Q: What is the target, and where does the binder sit?

A: It is large ribosomal subunit protein uL11 from a Candidatus Aenigmatarchaeota archaeon. A helical minibinder of 83 residues lies against its N-terminal strand and a neighbouring helix. All structures and outcomes here are computer predictions, unconfirmed by experiment.

Q: The target sequence is: MPKLSFKFLVDAGKATPGPPIGTSLGPLKVNIAKIVEEINNRTKELEGMKVPVVVKVDTETKEFEVEIGTPPVSALIKRELGIEKGSGQAGEIRVGDLTMEQVKAIAKKKFGSDAEPYLKQVIGTARSMGVTVGQGPLTEEEKRKIQQAAKPGEKEEEKAGE

The starting binder is: SEEEEIFEELDEIQELANDLEFDEEDLEEVNAIILAMLKHRKTFKKYYEELKKDVKKLAKAGNKKEFLEVLKKYAEEIEKEDQ

Here is the predicted structure of the unmutated complex.
């Protein structure tokens, strides 16, 4: 069967017929508007996250199937903690903390299981984005440092007397 | 048919790429490369076995940067041969 599968990362509920979906599917002469509508209808519950979507197209009949994947682990962590991006200075300051219960919940959602290998993947992803596990909520000092990292050029000049 | 085989072969390459967690920009580039190979599909057919062998090793190693570079190289060679 002459089917091709294309994967996209879409803002859930906000897919558009423009790039990258329109540029990838346009040469196949499929109904891009209908595909985008289906994506948005099926991802509406996931609004606020980027969601992997696989579009399978039959190049002969122009029929399509949309498969909604689970968000990446990093997106699930961001949603769980209410952060928009990870640390730009990983290892210097943390941007959040996950409890082990949260790690297990993310693993079950992403992989369907909280077995140890999947927990390690969630923990590894958290560490790479500056999120700790099991170290407790951010302190006020840590929150202040995160704000200072957002504007690093001014804080040293104001407070550095020594 | 031969054409169905070519689409299956292209989709196999795409599926290897889908297992690598490319960011949004790199996915656009992978998709564009697959479309370029589809456009030149008879020439792609000549390169498929070598291309598959090369990228399968990189996919198993999780080396998405070199995976993408190899795809670009084959796409350029395929396009040049059709000119």

In the binder's second helix, Glu24 forms a salt bridge with target Lys50, and Ile34 rests on target Phe6. How would lysine in place of Glu24 and glutamate in place of Ile34 change engagement?

A: Predicted engagement weakens sharply, and no reliable pose emerges. Lysine would face a like charge, and glutamate would put charge against an aromatic ring. Either could be responsible.

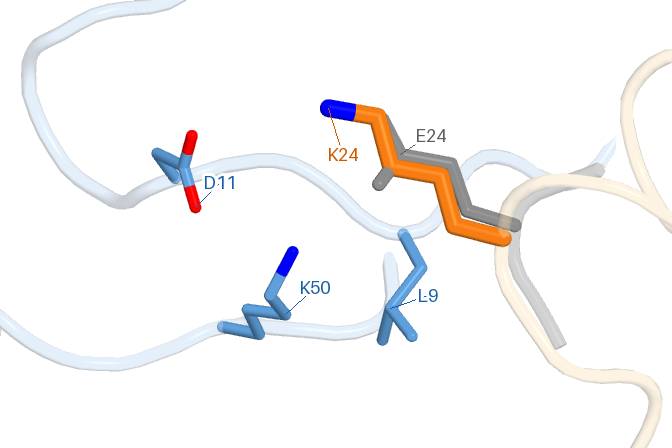
Lysine in place of Glu24 near target Leu9, Asp11 and Lys50, with the old side chain gray, the new one orange and target residues blue. Each close-up shows one of several predicted models, with close polar atoms joined by dashes; the text counts only contacts that most of the models share.

Q: Binder Glu8, in the first helix, grazes target Met1. Is arginine in place of Glu8 beneficial, detrimental or neutral?

A: Neutral, as predicted. Arginine finds no lasting contact, and binder Glu4 leaves target Met1. This position seems too peripheral for its charge to matter.

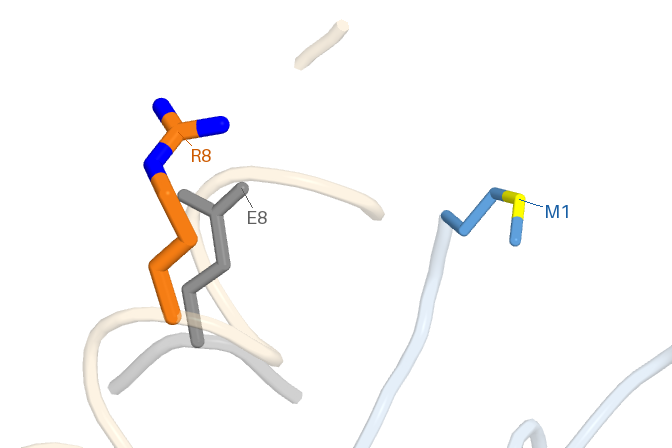
Arginine in place of Glu8, with target Met1.

Q: Binder Glu15 brushes target Ser5. Binder Asn31 lies against target Phe6 and hydrogen-bonds to the backbone of target Lys7. Are histidine in place of Glu15 and phenylalanine in place of Asn31 likely to strengthen binding?

A: No, predicted binding is far weaker, with no dependable placement. Phenylalanine cannot replace the amide's hydrogen bond and may crowd the strand, though the histidine could also contribute.

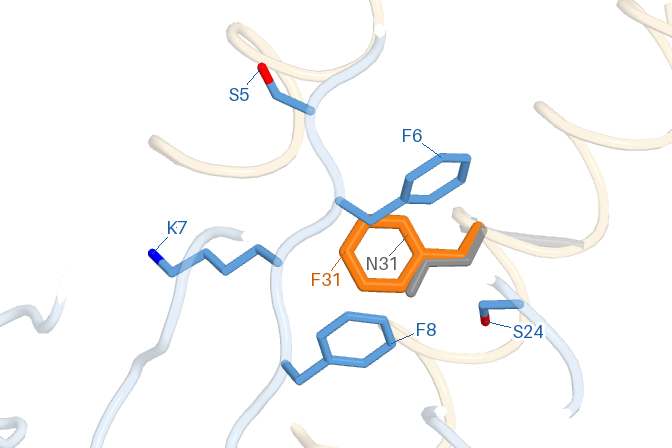
Phenylalanine in place of Asn31, laid onto the earlier pose beside target Phe6, Lys7 and Phe8.

Q: Binder Asp23, in a loop, just reaches target Leu9, while binder Leu27 nestles against target Lys7, Phe8 and Leu9. What is the expected effect of tryptophan in place of Asp23 and isoleucine in place of Leu27?

A: They are expected to diminish binding greatly, leaving the pose uncertain. Isoleucine branches closer to the backbone and may fit poorly, or tryptophan may disturb the loop.

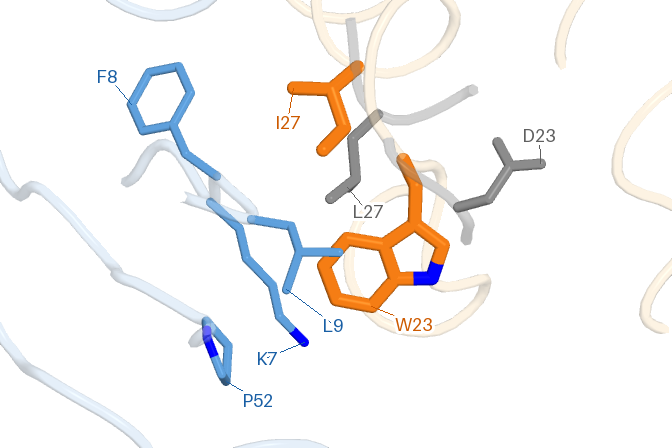
Isoleucine in place of Leu27 and tryptophan in place of Asp23, near target Lys7, Phe8 and Leu9.

Q: Binder Leu35, in the second helix, touches target Phe6, Ser24 and Pro27. Is glutamate in place of Leu35 worth pursuing?

A: No, it is predicted to bind far worse, without a convincing pose. This patch between strand and helix is largely nonpolar, so burying a carboxylate there is probably costly.

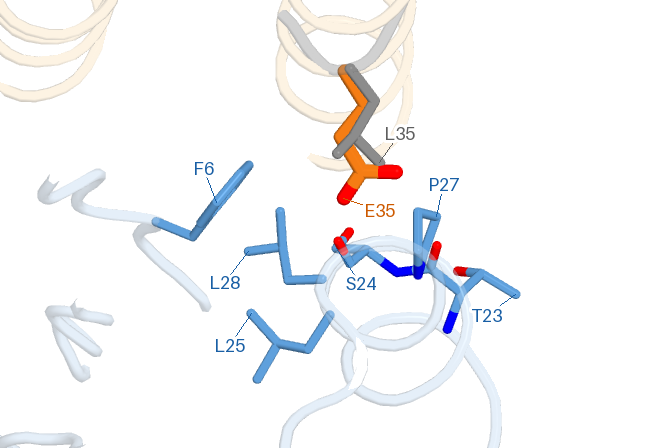
Glutamate in place of Leu35, laid onto the earlier pose among target Phe6, Ser24, Pro27 and Leu28.

Q: Binder Glu24 pairs with target Lys50, and binder Glu28 leans on target Pro20. Could phenylalanine in place of each weaken the interaction?

A: Yes, the predicted weakening is large, and the binder has no settled position. The salt bridge is again removed, a plausible cause, but this round cannot separate the swaps.

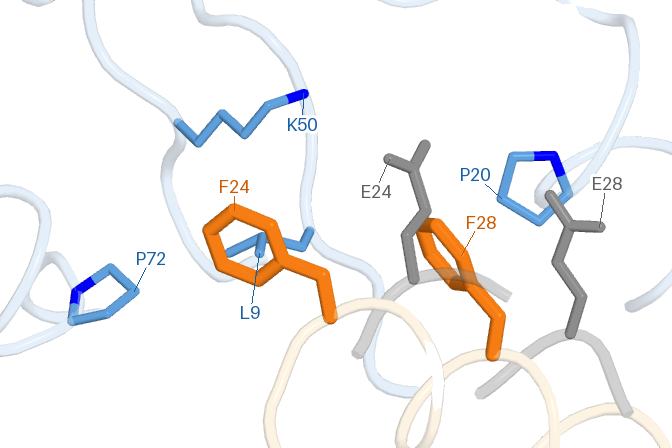
Phenylalanine in place of both Glu24 and Glu28, near target Leu9, Pro20 and Lys50.

Q: Binder Asn18 touches target Lys7 and shares a backbone hydrogen bond with it. Binder Leu27 covers target Lys7 through Leu9. How would leucine in place of Asn18 and lysine in place of Leu27 change engagement?

A: Modelled engagement falls steeply, and no trustworthy pose remains. Lysine brings charge to a greasy spot beside the target's own lysine, while leucine removes a polar group near the strand. Both may hurt.

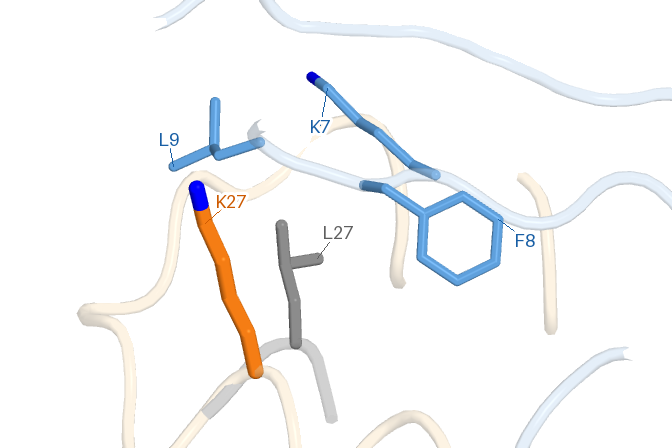
Lysine in place of Leu27, laid onto the earlier pose against target Lys7, Phe8 and Leu9.

Q: Binder Glu8 only skims target Met1. Which label suits aspartate in place of Glu8?

A: The prediction is neutral. Aspartate skims the same residue. Binder Asn18 gains a hydrogen bond to the backbone of target Ser5, and binder Ile34 slips off target Phe6. Side-chain length seems unimportant at this edge.

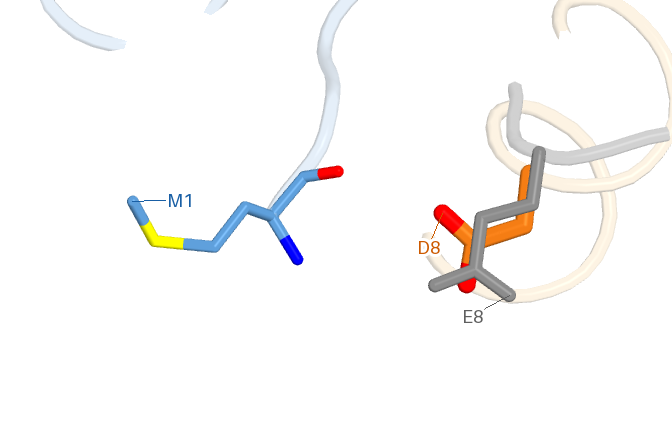
Aspartate in place of Glu8, with target Met1.

Q: With binder Glu8 near target Met1 and binder Glu24 bridging to target Lys50, are tryptophan in place of Glu8 and glycine in place of Glu24 likely to strengthen binding?

A: No, they are predicted to weaken it severely, with no credible pose. Position 8 tolerates other swaps, so suspicion falls on glycine, which removes the salt bridge and can loosen a helix. Tryptophan's bulk is not ruled out. The starting design remains the running best.

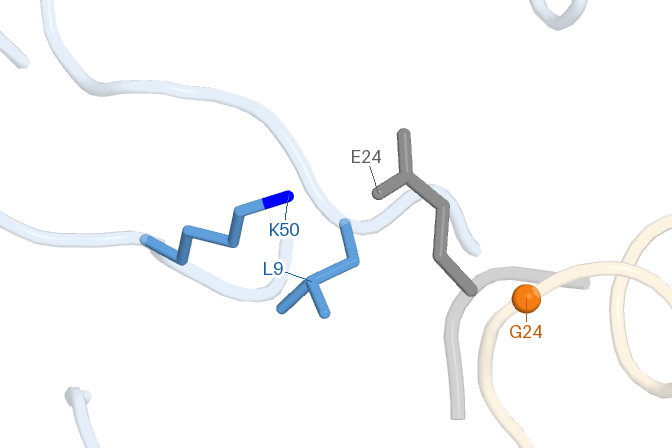
Glycine in place of Glu24, near target Leu9 and Lys50.

Q: Binder Phe7, in the first helix, presses on target Pro2, Leu4 and Thr59. What is the expected effect of valine in place of Phe7?

A: It is expected to enhance binding, and becomes the running best. Valine keeps target Pro2 and Leu4 but gives up Thr59. Binder Glu4 and Glu8 now reach target Pro2, and binder Asn18 bonds to the backbone of target Ser5, though binder Ile34 leaves target Phe6. A smaller nonpolar group may let the helix settle closer.

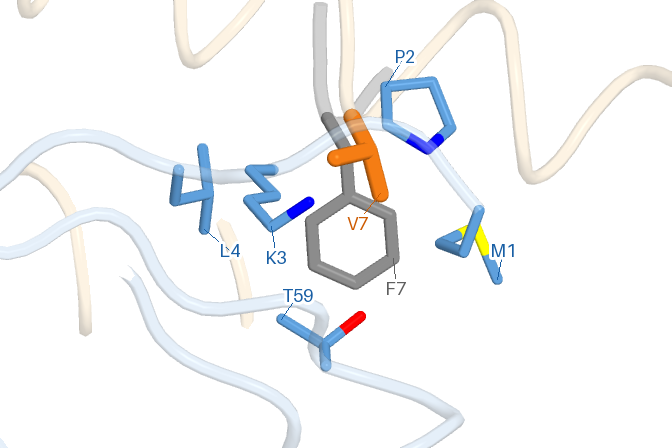
Valine in place of Phe7, near target Pro2, Leu4 and Thr59.

Q: Binder Val7 now sits on target Pro2 and Leu4. Is asparagine in place of Val7 worth pursuing?

A: No, predicted binding is much worse. Asparagine hydrogen-bonds to target Thr59 but abandons the nonpolar contacts. Binder Gln14 and Asn18 lose their bonds to the backbone of target Ser5, and binder Glu3 approaches the like-charged target Glu60. Small size apparently helps only if the side chain is also nonpolar.

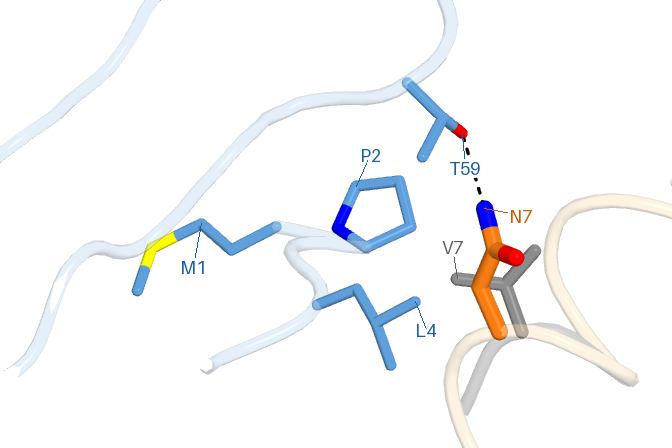
Asparagine in place of Val7, near target Pro2, Leu4 and Thr59.

Q: Binder Lys42 and Asp54, in the third helix, have no stable contact with the target. Could arginine in place of Lys42 and leucine in place of Asp54 weaken the interaction?

A: Unlikely; the pair is predicted to strengthen it and joins the running best. Neither new residue holds on to the target, although binder Gln14 now meets target Phe6. The contacts do not explain the gain, and neither swap can be credited alone.

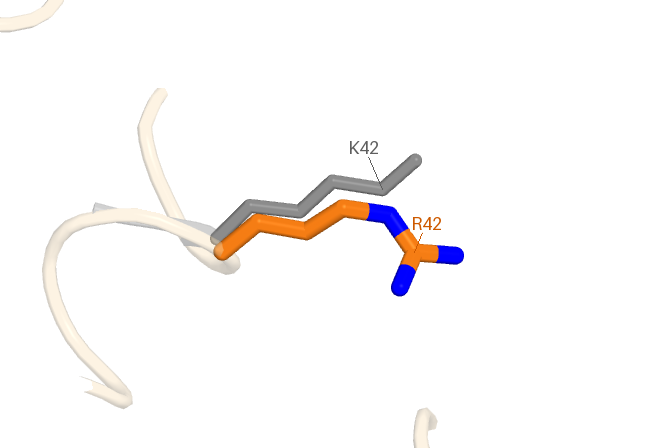
Arginine in place of Lys42, with no target residue close enough to draw.

Q: Binder Glu4 lies on target Met1 and Pro2, and binder Leu10 grazes target Leu4. How would tyrosine in place of Glu4 and methionine in place of Leu10 change engagement?

A: It weakens greatly in the prediction. Both keep the old contacts, but binder Asp11 loses target Leu4 and its hydrogen bonds to target Ser5. Binder Asn18 picks up a bond to that serine, apparently too little compensation. The swaps may shift the first helix along the strand.

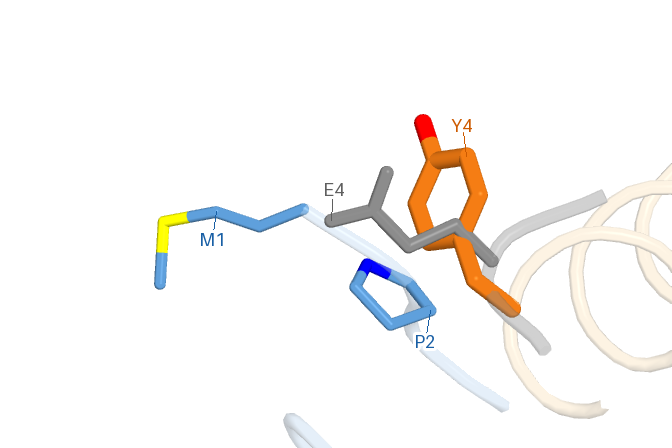
Tyrosine in place of Glu4, beside target Met1 and Pro2.

Q: Binder Asn18 hydrogen-bonds with target Ser5 and Lys7, while binder Leu35 touches target Phe6, Ser24 and Leu28. Are aspartate in place of Asn18 and isoleucine in place of Leu35 beneficial, detrimental or neutral?

A: Together they are predicted to be neutral. Aspartate trades the hydrogen bonds for a salt bridge with target Lys7. Isoleucine keeps target Phe6 and Ser24 and exchanges Leu28 for Pro27. These look like even trades, though opposing effects could cancel.

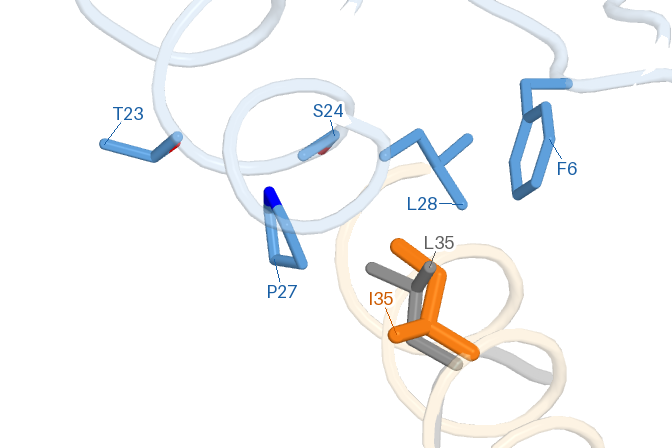
Isoleucine in place of Leu35, among target Phe6, Ser24, Pro27 and Leu28.

Q: Binder Asp11 and Gln14 both hydrogen-bond to target Ser5, and touch target Leu4 and Phe6 respectively. Are tyrosine in place of Asp11 and lysine in place of Gln14 likely to strengthen binding?

A: No, predicted binding drops heavily and the pose becomes unreliable. Tyrosine probably cannot reproduce aspartate's close grip on the serine, and lysine may be unwelcome near target Lys7.

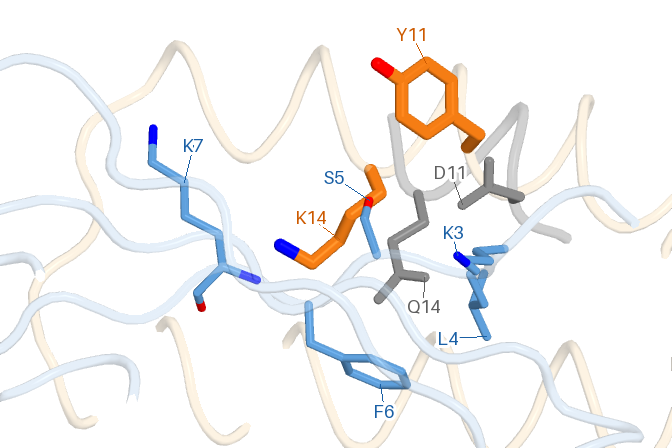
Lysine in place of Gln14 and tyrosine in place of Asp11, along target Leu4, Ser5, Phe6 and Lys7.

Q: Binder Gln14 contacts target Ser5 and Phe6, and binder Glu28 rests on target Pro20. What is the expected effect of alanine in place of Gln14 and phenylalanine in place of Glu28?

A: They are expected to enhance binding, and both enter the running best. Alanine only brushes target Ser5, while phenylalanine covers target Pro20 and Thr23. Binder Leu10 and Ile34 close on target Leu4 as binder Val7 leaves it, and Ile34 regains target Phe6. The ring may suit the proline surface, or alanine may relieve crowding. This also points to losing Glu24 as the trouble in the earlier double phenylalanine round.

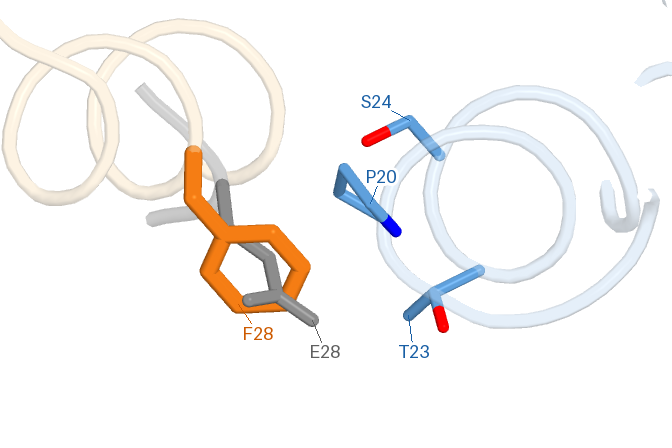
Phenylalanine in place of Glu28, near target Pro20, Thr23 and Ser24.

Q: Binder Leu35 still touches target Phe6, Ser24 and Leu28. Is valine in place of Leu35 worth pursuing?

A: Not for binding, which is predicted to stay about the same, so leucine stays. Valine touches target Phe6 and Pro27. Nonpolar character seems to matter more here than exact shape.

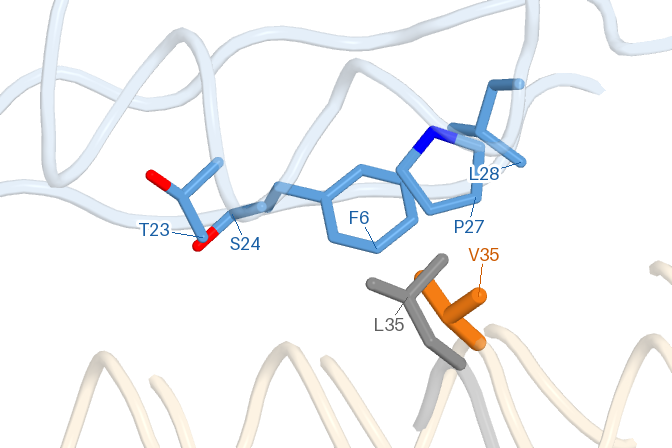
Valine in place of Leu35, near target Phe6, Pro27 and Leu28.

Q: Which design is best overall?

A: The one carrying Val7, Ala14, Phe28, Arg42 and Leu54. Its modelled interface is confident, and it is predicted to bind far better than the start.

Its sequence is: SEEEEIVEELDEIAELANDLEFDEEDLFEVNAIILAMLKHRRTFKKYYEELKKLVKKLAKAGNKKEFLEVLKKYAEEIEKEDQ

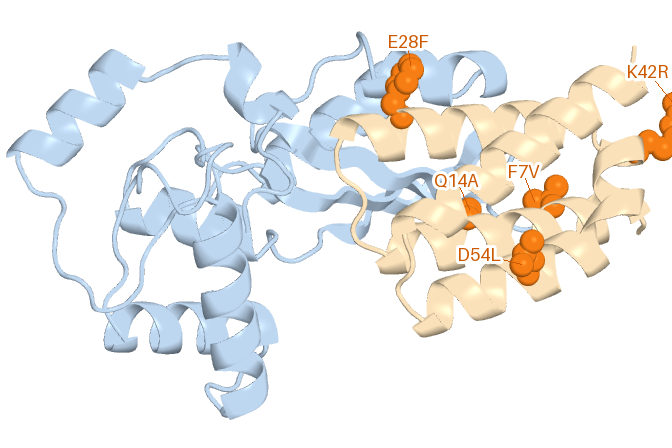
The final complex, with the target pale blue, the binder pale orange and side chains that differ from the start as orange spheres.

Q: What does this target want from a binder?

A: The predictions favor nonpolar packing with well-placed polar anchors. For packing, they favor a small hydrophobic residue at binder position 7 against target Pro2, Leu27 on target Lys7 through Leu9, and aliphatic residues at 34 and 35 over target Phe6. Phe28 on target Pro20 is favored together with Ala14.

The anchors appear to be binder Asp11 on target Ser5, binder Asn31 on the backbone of target Lys7, and binder Glu24 on target Lys50, though each was replaced only alongside another swap. Binder position 18 appears to accept asparagine or aspartate beside target Lys7, and position 8 takes either charge.

The clearest things to avoid are asparagine at binder position 7 and glutamate at 35. The predictions also warn against disturbing Leu27 or trading the polar anchors for bulky rings.